Substitutions in a nanobody against a Kocuria polyketide cyclase

The target is a polyketide cyclase from Kocuria: MAEDPEKQWQHSDSIDIVVEPEVLYDMVTNPKRIGEWSPICRGGEWKNSGTGKVGDVFTGRNVVGDVEWTTISEVLVADHPREFAWLVAPDLGGVARWSYIIEPTDNGSRLTETWHVLPTGREWLRKNRGEDAPDKRREAARRGIPETLAAIKRVAENEAANGC

The starting nanobody, numbered sequentially along the chain rather than by an antibody scheme, is: EVQLVESGGGLVQPGGSLRLSCTTSTSTIRFDSMGWYRQAPGKQRELVASISSGGRTNYADSMKGRFTISRDNARNTVFLEMNNLTTEDTAVYYCNAEEIFDVFRDRDYWGQGTQVTVSS

Backbone model:
Amino acid sequence: MAEDPEKQWQHSDSIDIVVEPEVLYDMVTNPKRIGEWSPICRGGEWKNSGTGKVGDVFTGRNVVGDVEWTTISEVLVADHPREFAWLVAPDLGGVARWSYIIEPTDNGSRLTETWHVLPTGREWLRKNRGEDAPDKRREAARRGIPETLAAIKRVAENEAANGC
Amino acid sequence: EVQLVESGGGLVQPGGSLRLSCTTSTSTIRFDSMGWYRQAPGKQRELVASISSGGRTNYADSMKGRFTISRDNARNTVFLEMNNLTTEDTAVYYCNAEEIFDVFRDRDYWGQGTQVTVSS
């Protein structure tokens, strides 16, 4: 079978969480809480009094060792409680699209996290990094997405156990 | 401070083999990629091979079939087995490791290099 050219630019993974979809959605779409489960982002804020609607913009403060940078993201989908998606670097036309997809299960929710490098991001990588850069980015997502999902599960289920 | 230390270089006759090793000073950073580059006198540094944390390999076209890259994720160690060496493989070989943070952000680490000399 011919290799799907889109596979190198995307990854997704899923986890089952014993928390209702509405509660999970409200948790994972709050930028102030991102630092509770992100290995990189220490937290974020809605800009201009955003409330999580399509077109709202949020920031993320990222720290790894002594390296620090800010990301800016625009909400693309806000279909409570089923899907929340955002576009990274909207001022550049969007370099990556992320989403949380939440499906009800008998015992709670299935949370899927998706990541997709968009054409602007693909062009930048081809111009500014080596020919193996797409594979490196995808491999990083393959490791990072399950870790983030596991962390979200721990936070959500601990809160449910404590009556939050 | 992260340090990458290469070993296994040296002098070898044409047709010979060498195995390069690179150890890192840390087991707590999970590198998304490790690899080997080389630089011959008067030439630019070029990729030899890289390997992701999941084991996916990438080889420069001229190295295919002769060189094999592998890694030990638990020890943050990468290896390069070089077979059927020719004088054109003479170069300083550098270990590289990368952290990938997002589409734009990454961080490279480099070793000091180990000399490989292929001579009759």
């Amino acid at each position: 079978m011919a290799e799907d050219p889109e596979k190198q630019w995307q990854h997704s993974d899923s986890i089952d969480i014993v928390v209702e979809p509405e509660v999970l959605y409200d948790m994972v779409t709050n930028p102030k809480r991102i630092g509770e489960w992100s290995p990189i982002c220490r937290g974020g804020e809605w800009k201009n009094s955003g409330t999580g609607k399509v077109g709202d913009v949020f920031t993320g403060r990222n720290v790894v060792g002594d390296v620090e940078w800010t990301t800016i993201s625009e909400v693309l989908v806000a279909d409570h409680p089923r899907e929340f998606a955002w576009l990274v670097a909207p001022d550049l036309g969007g370099v990556a699209r992320w989403s949380y997809i939440i499906e009800p299960t008998d015992n709670g929710s299935r949370l899927t996290e998706t990541w997709h490098v968009l054409p602007t991001g693909r062009e930048w990588l081809r111009k500014n990094r080596g020919e193996d850069a797409p594979d490196k980015r995808r491999e990083a997502a393959r490791r990072g997405i399950p870790e983030t999902l596991a962390a979200i599960k721990r936070v959500a289920e601990n809160e449910a156990a404590n009556g939050c | 401070e992260v340090q990458l230390v290469e070993s296994g270089g040296g002098l070898v006759q044409p047709g010979g083999s060498l195995r390069l090793s690179c150890t890192t000073s840390t087991s707590t950073i999970r590198f998304d990629s490790m690899g080997w580059y080389r630089q011959a006198p008067g030439k630019q540094r070029e990729l030899v091979a890289s390997i992701s944390s999941g084991g996916r390999t990438n080889y420069a076209d001229s190295m295919k079939g002769r060189f094999t890259i592998s890694r030990d994720n638990a020890r943050n160690t990468v290896f390069l087995e070089m077979n059927n060496l020719t004088t054109e493989d003479t170069a300083v070989y550098y270990c590289n490791a990368e952290e990938i943070f997002d589409v734009f952000r990454d961080r490279d680490y480099w070793g000091q290099g180990t000399q490989v000399t292929v001579s009759s």

Nothing here has been measured, and all structures and effects on binding are computed predictions.

In round one, Ile100Phe in the binder's CDR3 probably impairs predicted binding severely compared with the starting design, which remains the current lead. Ile100 rests against target Lys136, Arg137 and Ala140, a helical patch where two long side-chain stems and a methyl group offer a nonpolar surface. The variant has no reliably modelled pose, so we can only infer that a rigid ring fits this patch poorly.

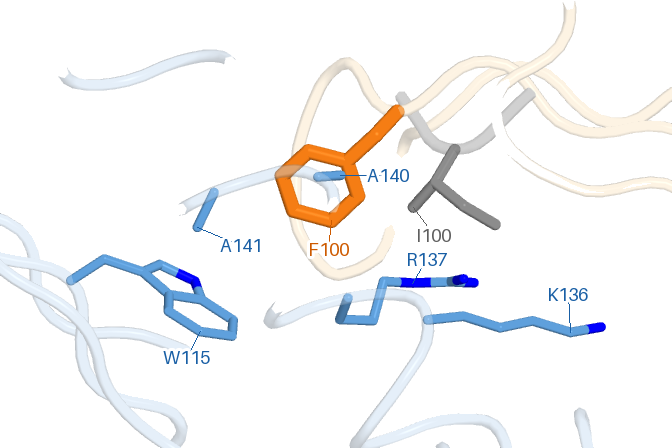
Ile100Phe is shown near target Lys136, Arg137 and Ala140, with the old side chain gray, the new one orange and target residues blue. The close-ups each come from a single predicted structure, whose polar contacts are dashed; the description keeps to bonds found in a majority of the models.

With Ser52Lys in CDR2 and Ile100Leu, the binder in round two is expected to bind far less tightly. Binder Ser52 lies against target Glu139, where a lysine might seem a natural partner, but no dependable complex emerges. Either the longer side chain at 52 or the shifted branch at 100 could be responsible.

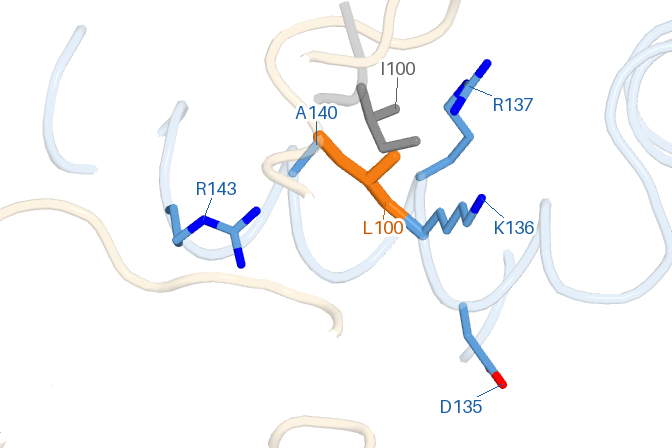
Ile100Leu is shown with target Lys136, Arg137 and Ala140.

For round three, calculations indicate that Ile100Tyr with Phe101Ile strongly disfavors complex formation. Binder Phe101 normally meets the hydrophobic target residues Val64 and Trp69. The pair removes that ring and adds one at 100, where phenylalanine already fares badly. The new contacts cannot be placed with confidence.

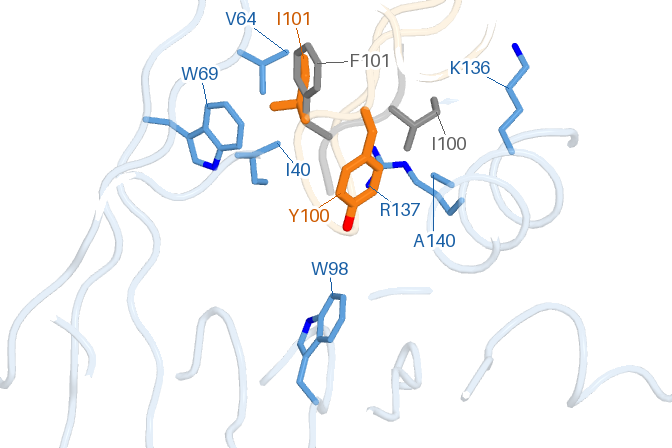
Ile100Tyr and Phe101Ile appear among target Val64, Trp69, Lys136 and Arg137.

Introduced into the binder's CDR1 in round four, Arg30Ile compromises the predicted affinity. Arg30 forms a salt bridge with target Glu147 while sitting near the like charge of target Arg143. Isoleucine leans on Arg143 instead, and the pose shifts, bringing binder Arg105 against target Val67. Relieving the repulsion apparently does not make up for losing a polar partner at this charged spot.

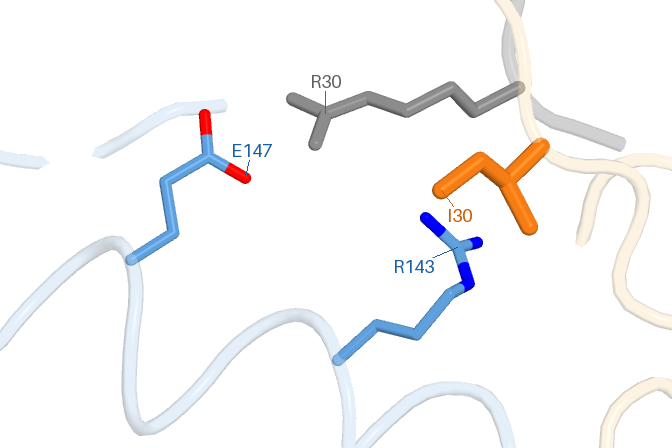
Arg30Ile is shown beside target Arg143 and Glu147.

Adding Ile100Thr and Phe101Ile in round five should make modelled binding much weaker. Threonine keeps isoleucine's branching next to the backbone but is smaller and polar, while position 101 again loses the ring facing target Trp69. Poorer nonpolar packing is a plausible cause, though there is no trustworthy pose to check.

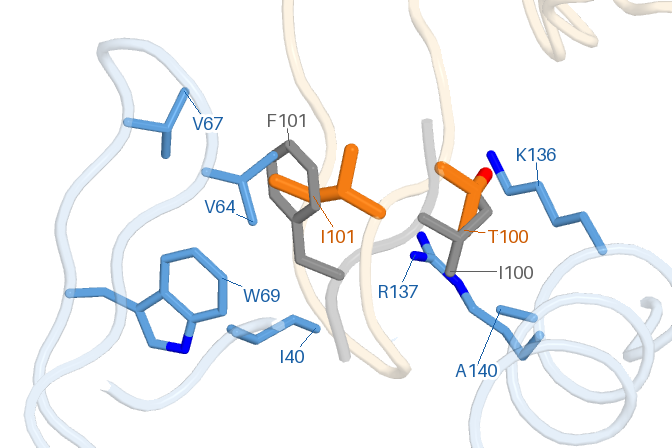
Ile100Thr and Phe101Ile appear with target Val64, Trp69, Lys136 and Ala140.

In round six, the Ile100Val variant is predicted to perform worse than the current lead. Valine is only one carbon shorter, yet its placement on target Lys136, Arg137 and Ala140 becomes uncertain. The penalty is milder than with phenylalanine, suggesting that this patch prefers both the shape and the reach of isoleucine.

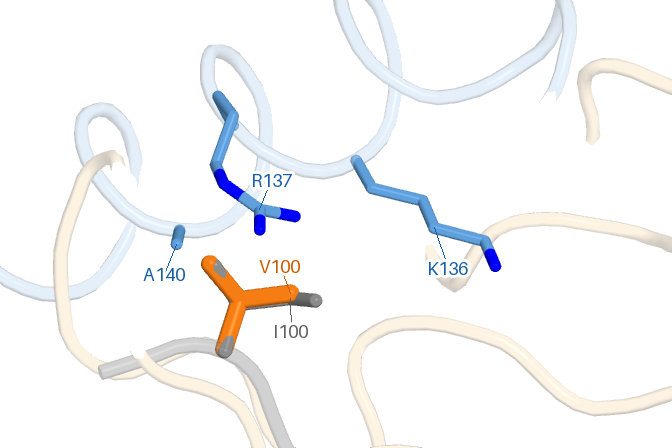
Ile100Val is shown against target Lys136, Arg137 and Ala140.

Round seven's Asp32Trp, in CDR1, probably impairs binding as modelled. Binder Asp32 touches target Ala140 and pairs with the charge of target Arg143. Tryptophan cannot make that salt bridge and needs much more room, but without a reliable pose, charge and bulk cannot be told apart.

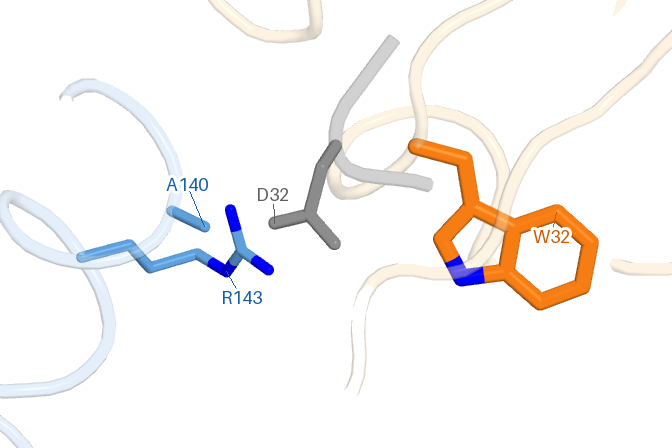
Asp32Trp is shown near target Ala140 and Arg143.

With Ile100Leu and Phe101Tyr in round eight, the binder is expected to bind much less tightly. Both look conservative, but one reshapes the side chain on the target helix and the other adds a hydroxyl near target Val64 and Trp69. The predicted complex is too uncertain to show which matters.

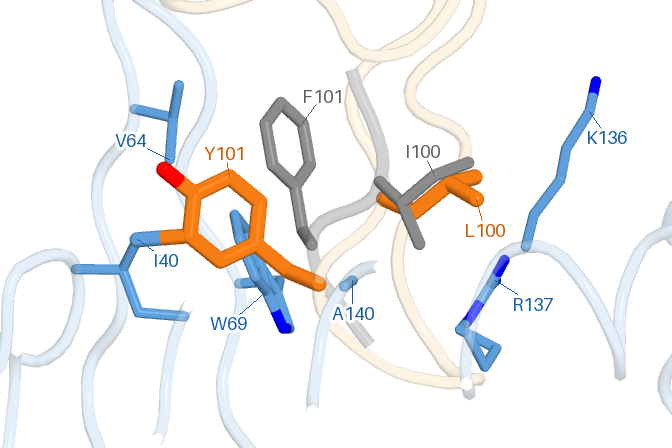
Ile100Leu and Phe101Tyr appear with target Val64, Trp69, Lys136 and Arg137.

Calculations for round nine indicate that Val103Leu with Asp106Ser, both in CDR3, is neutral toward complex formation. Like valine, leucine contacts target Val117 and Leu125 and makes a backbone hydrogen bond to target Arg137, and it also reaches target Val95. Serine gives up the aspartate's salt bridges to target Arg129 and Arg137, although binder Glu98 picks up the latter. Gains and losses may cancel, and the starting design stays the current lead.

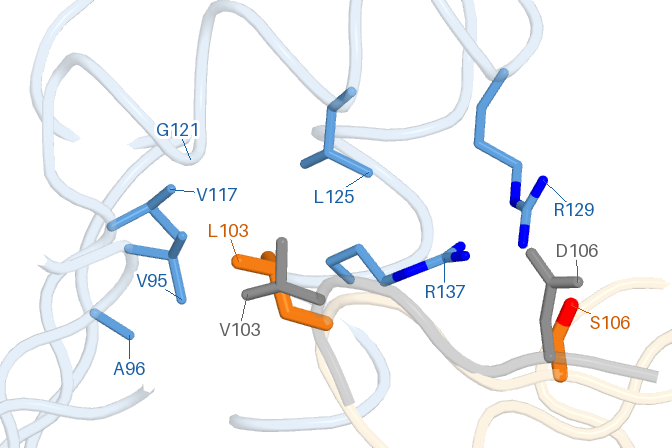
Val103Leu and Asp106Ser are shown with target Val95, Val117, Leu125, Arg129 and Arg137.

Introduced together in round ten, Arg30His and Gly54Glu give a greatly improved predicted affinity. Histidine gives up the salt bridge to target Glu147, but it rests on target Arg143 and hydrogen bonds to it, as suits a polar, mostly neutral ring. In CDR2, where glycine only grazed target Glu139, glutamate lies against it despite their like charges and forms a salt bridge with target Arg142. Binder Ser52 also gains a hydrogen bond to Glu139. Either substitution could drive the gain, and both enter the current lead.

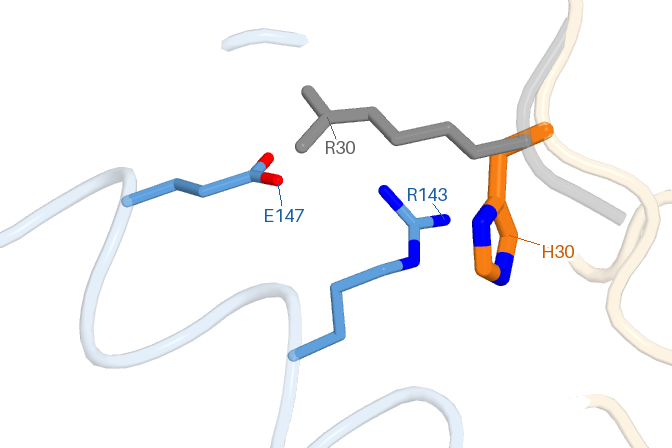
Arg30His is shown beside target Arg143 and Glu147.

Adding Glu54Ala and Phe104Leu in round eleven should leave computed binding about the same. Alanine loses the salt bridge to target Arg142. In CDR3, leucine keeps the phenylalanine's contacts with target Val95 and Trp124, but loses target Leu92 and a backbone hydrogen bond to target Arg129. Binder Val103 gains packing against target Trp115 and Val117, which may compensate. The pair is not kept.

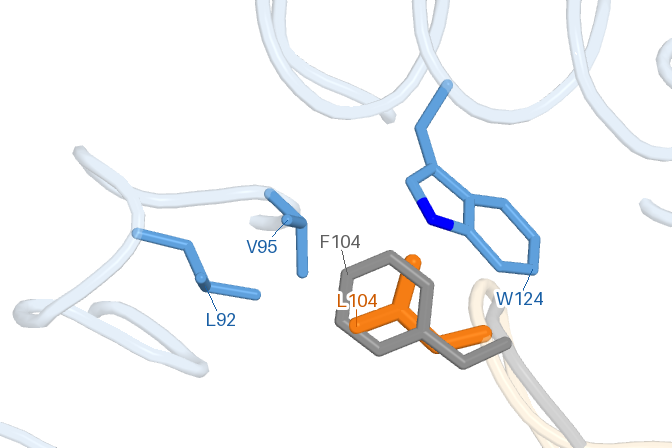
Phe104Leu is shown with target Leu92, Val95 and Trp124.

The Arg56Val variant of round twelve performs worse than the current lead in the predictions. In that lead, this CDR2 arginine lies along target Asp135 and forms a salt bridge with target Glu139. Valine hardly reaches Glu139, and binder Asn58 loses its hydrogen bond to target Asp132. This acidic stretch seems to favor a long, positive side chain.

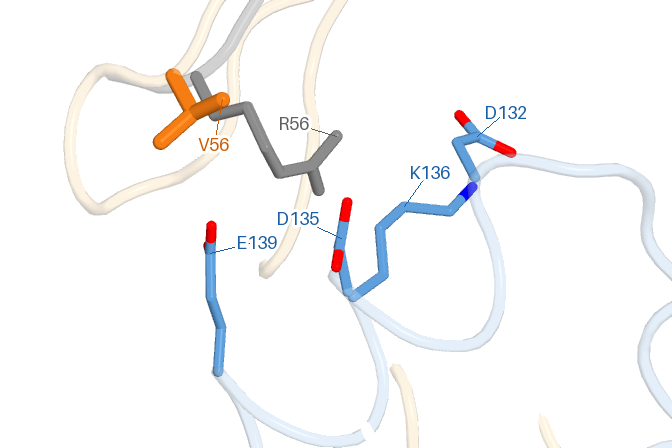
Arg56Val appears near target Asp132, Asp135 and Glu139.

In round thirteen, Phe104Leu alone probably improves predicted binding, and it joins the current lead. Leucine again holds target Val95 and Trp124 while giving up Leu92 and the backbone bond to Arg129, and binder Val103 gains contact with target Val117. The contacts alone do not explain the gain, though a smaller side chain may let the loop settle. Comparison with round eleven suggests that Glu54Ala cancels this benefit, so binder Glu54 is probably useful.

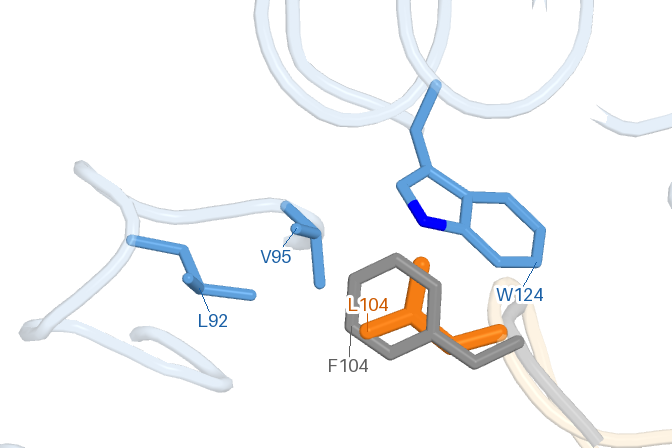
Phe104Leu appears among target Leu92, Val95 and Trp124.

With Phe101Leu in round fourteen, the binder is expected to bind about as tightly, and Phe101 stays. Leucine preserves the contacts with target Val64 and Trp69 and adds Val67, with some repacking further along CDR3. An aromatic ring therefore seems optional here. That casts suspicion on position 100 in the earlier paired substitutions, although those put different residues at 101.

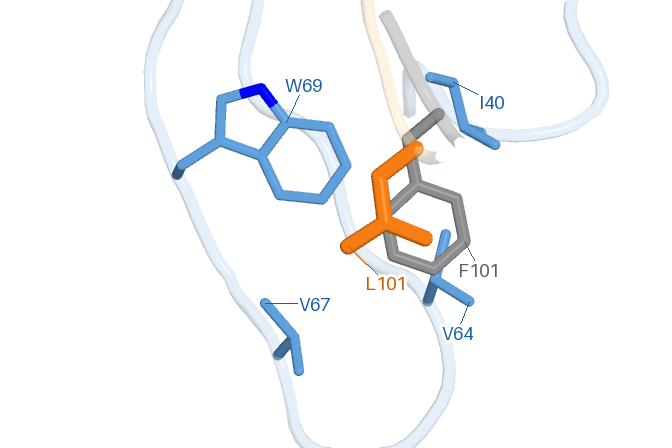
Phe101Leu is shown with target Val64, Val67 and Trp69.

For round fifteen, calculations indicate that Val103Ile with Arg105Val favors complex formation, and both are carried forward. Isoleucine keeps target Val117 and the backbone bond to target Arg137, and trades Leu125 for packing on Val95 and Arg137. Valine at 105 touches target Trp69, as arginine did. Binder Leu104 regains the backbone bond to target Arg129, while binder Asp32 loses its salt bridge and Ile100 parts from target Ala140. A better nonpolar fit may outweigh those losses, but neither substitution is tested alone.

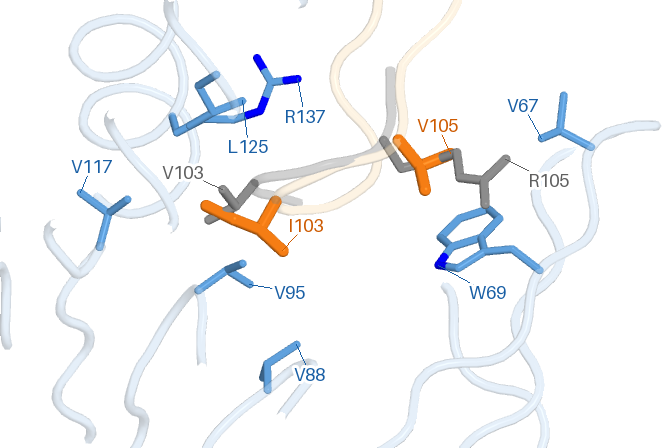
Val103Ile and Arg105Val appear with target Trp69, Val95, Val117 and Arg137.

Introduced in round sixteen, His30Asp and Val105Glu compromise the predicted affinity and are dropped. Despite its complementary charge, aspartate scarcely reaches target Arg143, losing histidine's packing and hydrogen bond. Glutamate still touches target Trp69 but puts a negative charge beside its ring. Either could be the cost, and the return of binder Asp32's salt bridge to Arg143 does not rescue the pair.

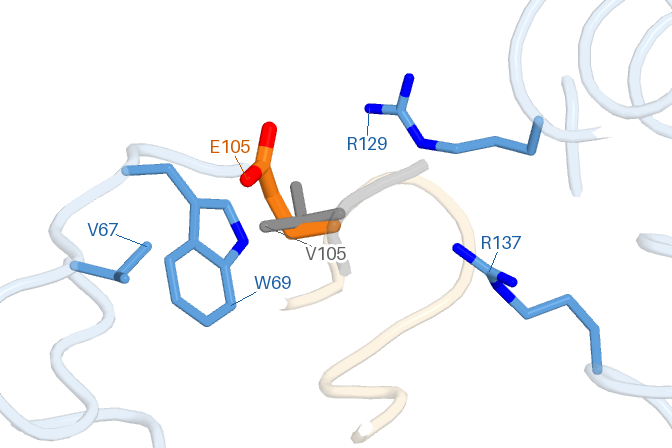
Val105Glu is shown near target Val67, Trp69, Arg129 and Arg137.

The best design overall carries Arg30His, Gly54Glu, Val103Ile, Phe104Leu and Arg105Val. It has a confidently modelled interface and is predicted to bind far better than the starting nanobody.

Its sequence is: EVQLVESGGGLVQPGGSLRLSCTTSTSTIHFDSMGWYRQAPGKQRELVASISSEGRTNYADSMKGRFTISRDNARNTVFLEMNNLTTEDTAVYYCNAEEIFDILVDRDYWGQGTQVTVSS

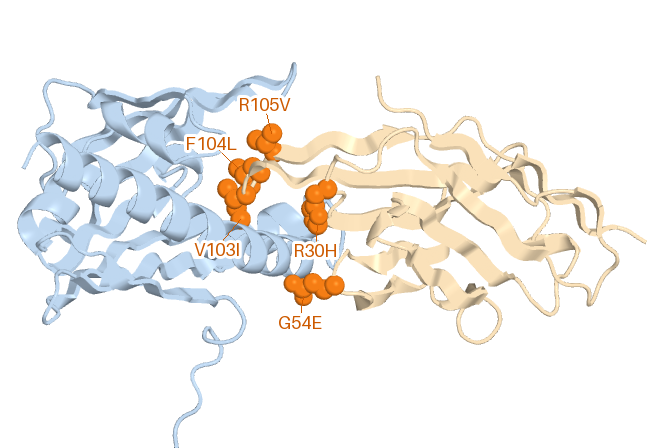
The whole final complex is shown with the target pale blue, the binder pale orange and the side chains that differ from the start as orange spheres.

Against this target, the predictions favor a CDR3 with well-fitted nonpolar side chains. That means Ile100 on the stems of target Lys136 and Arg137, phenylalanine or leucine at 101 against target Val64 and Trp69, and leucine at 104 against target Val95 and Trp124, with Ile103 and Val105 favored as a pair. Around this core, the modelled binder has Asp102 hydrogen bonded to target Trp69, and salt bridges from Glu98 to target Lys136, Asp106 to target Arg129 and Arg137, and Arg107 to target Asp66, though none of these is tested alone.

In the other loops, the predictions favor polar side chains that reach their partners: histidine at 30 for target Arg143 together with glutamate at 54 for target Arg142, and arginine at 56 for the acidic stretch around target Glu139. They disfavor isoleucine at 30, tryptophan at 32, valine at 56, the acidic pair at 30 and 105, and, most consistently, replacing binder Ile100.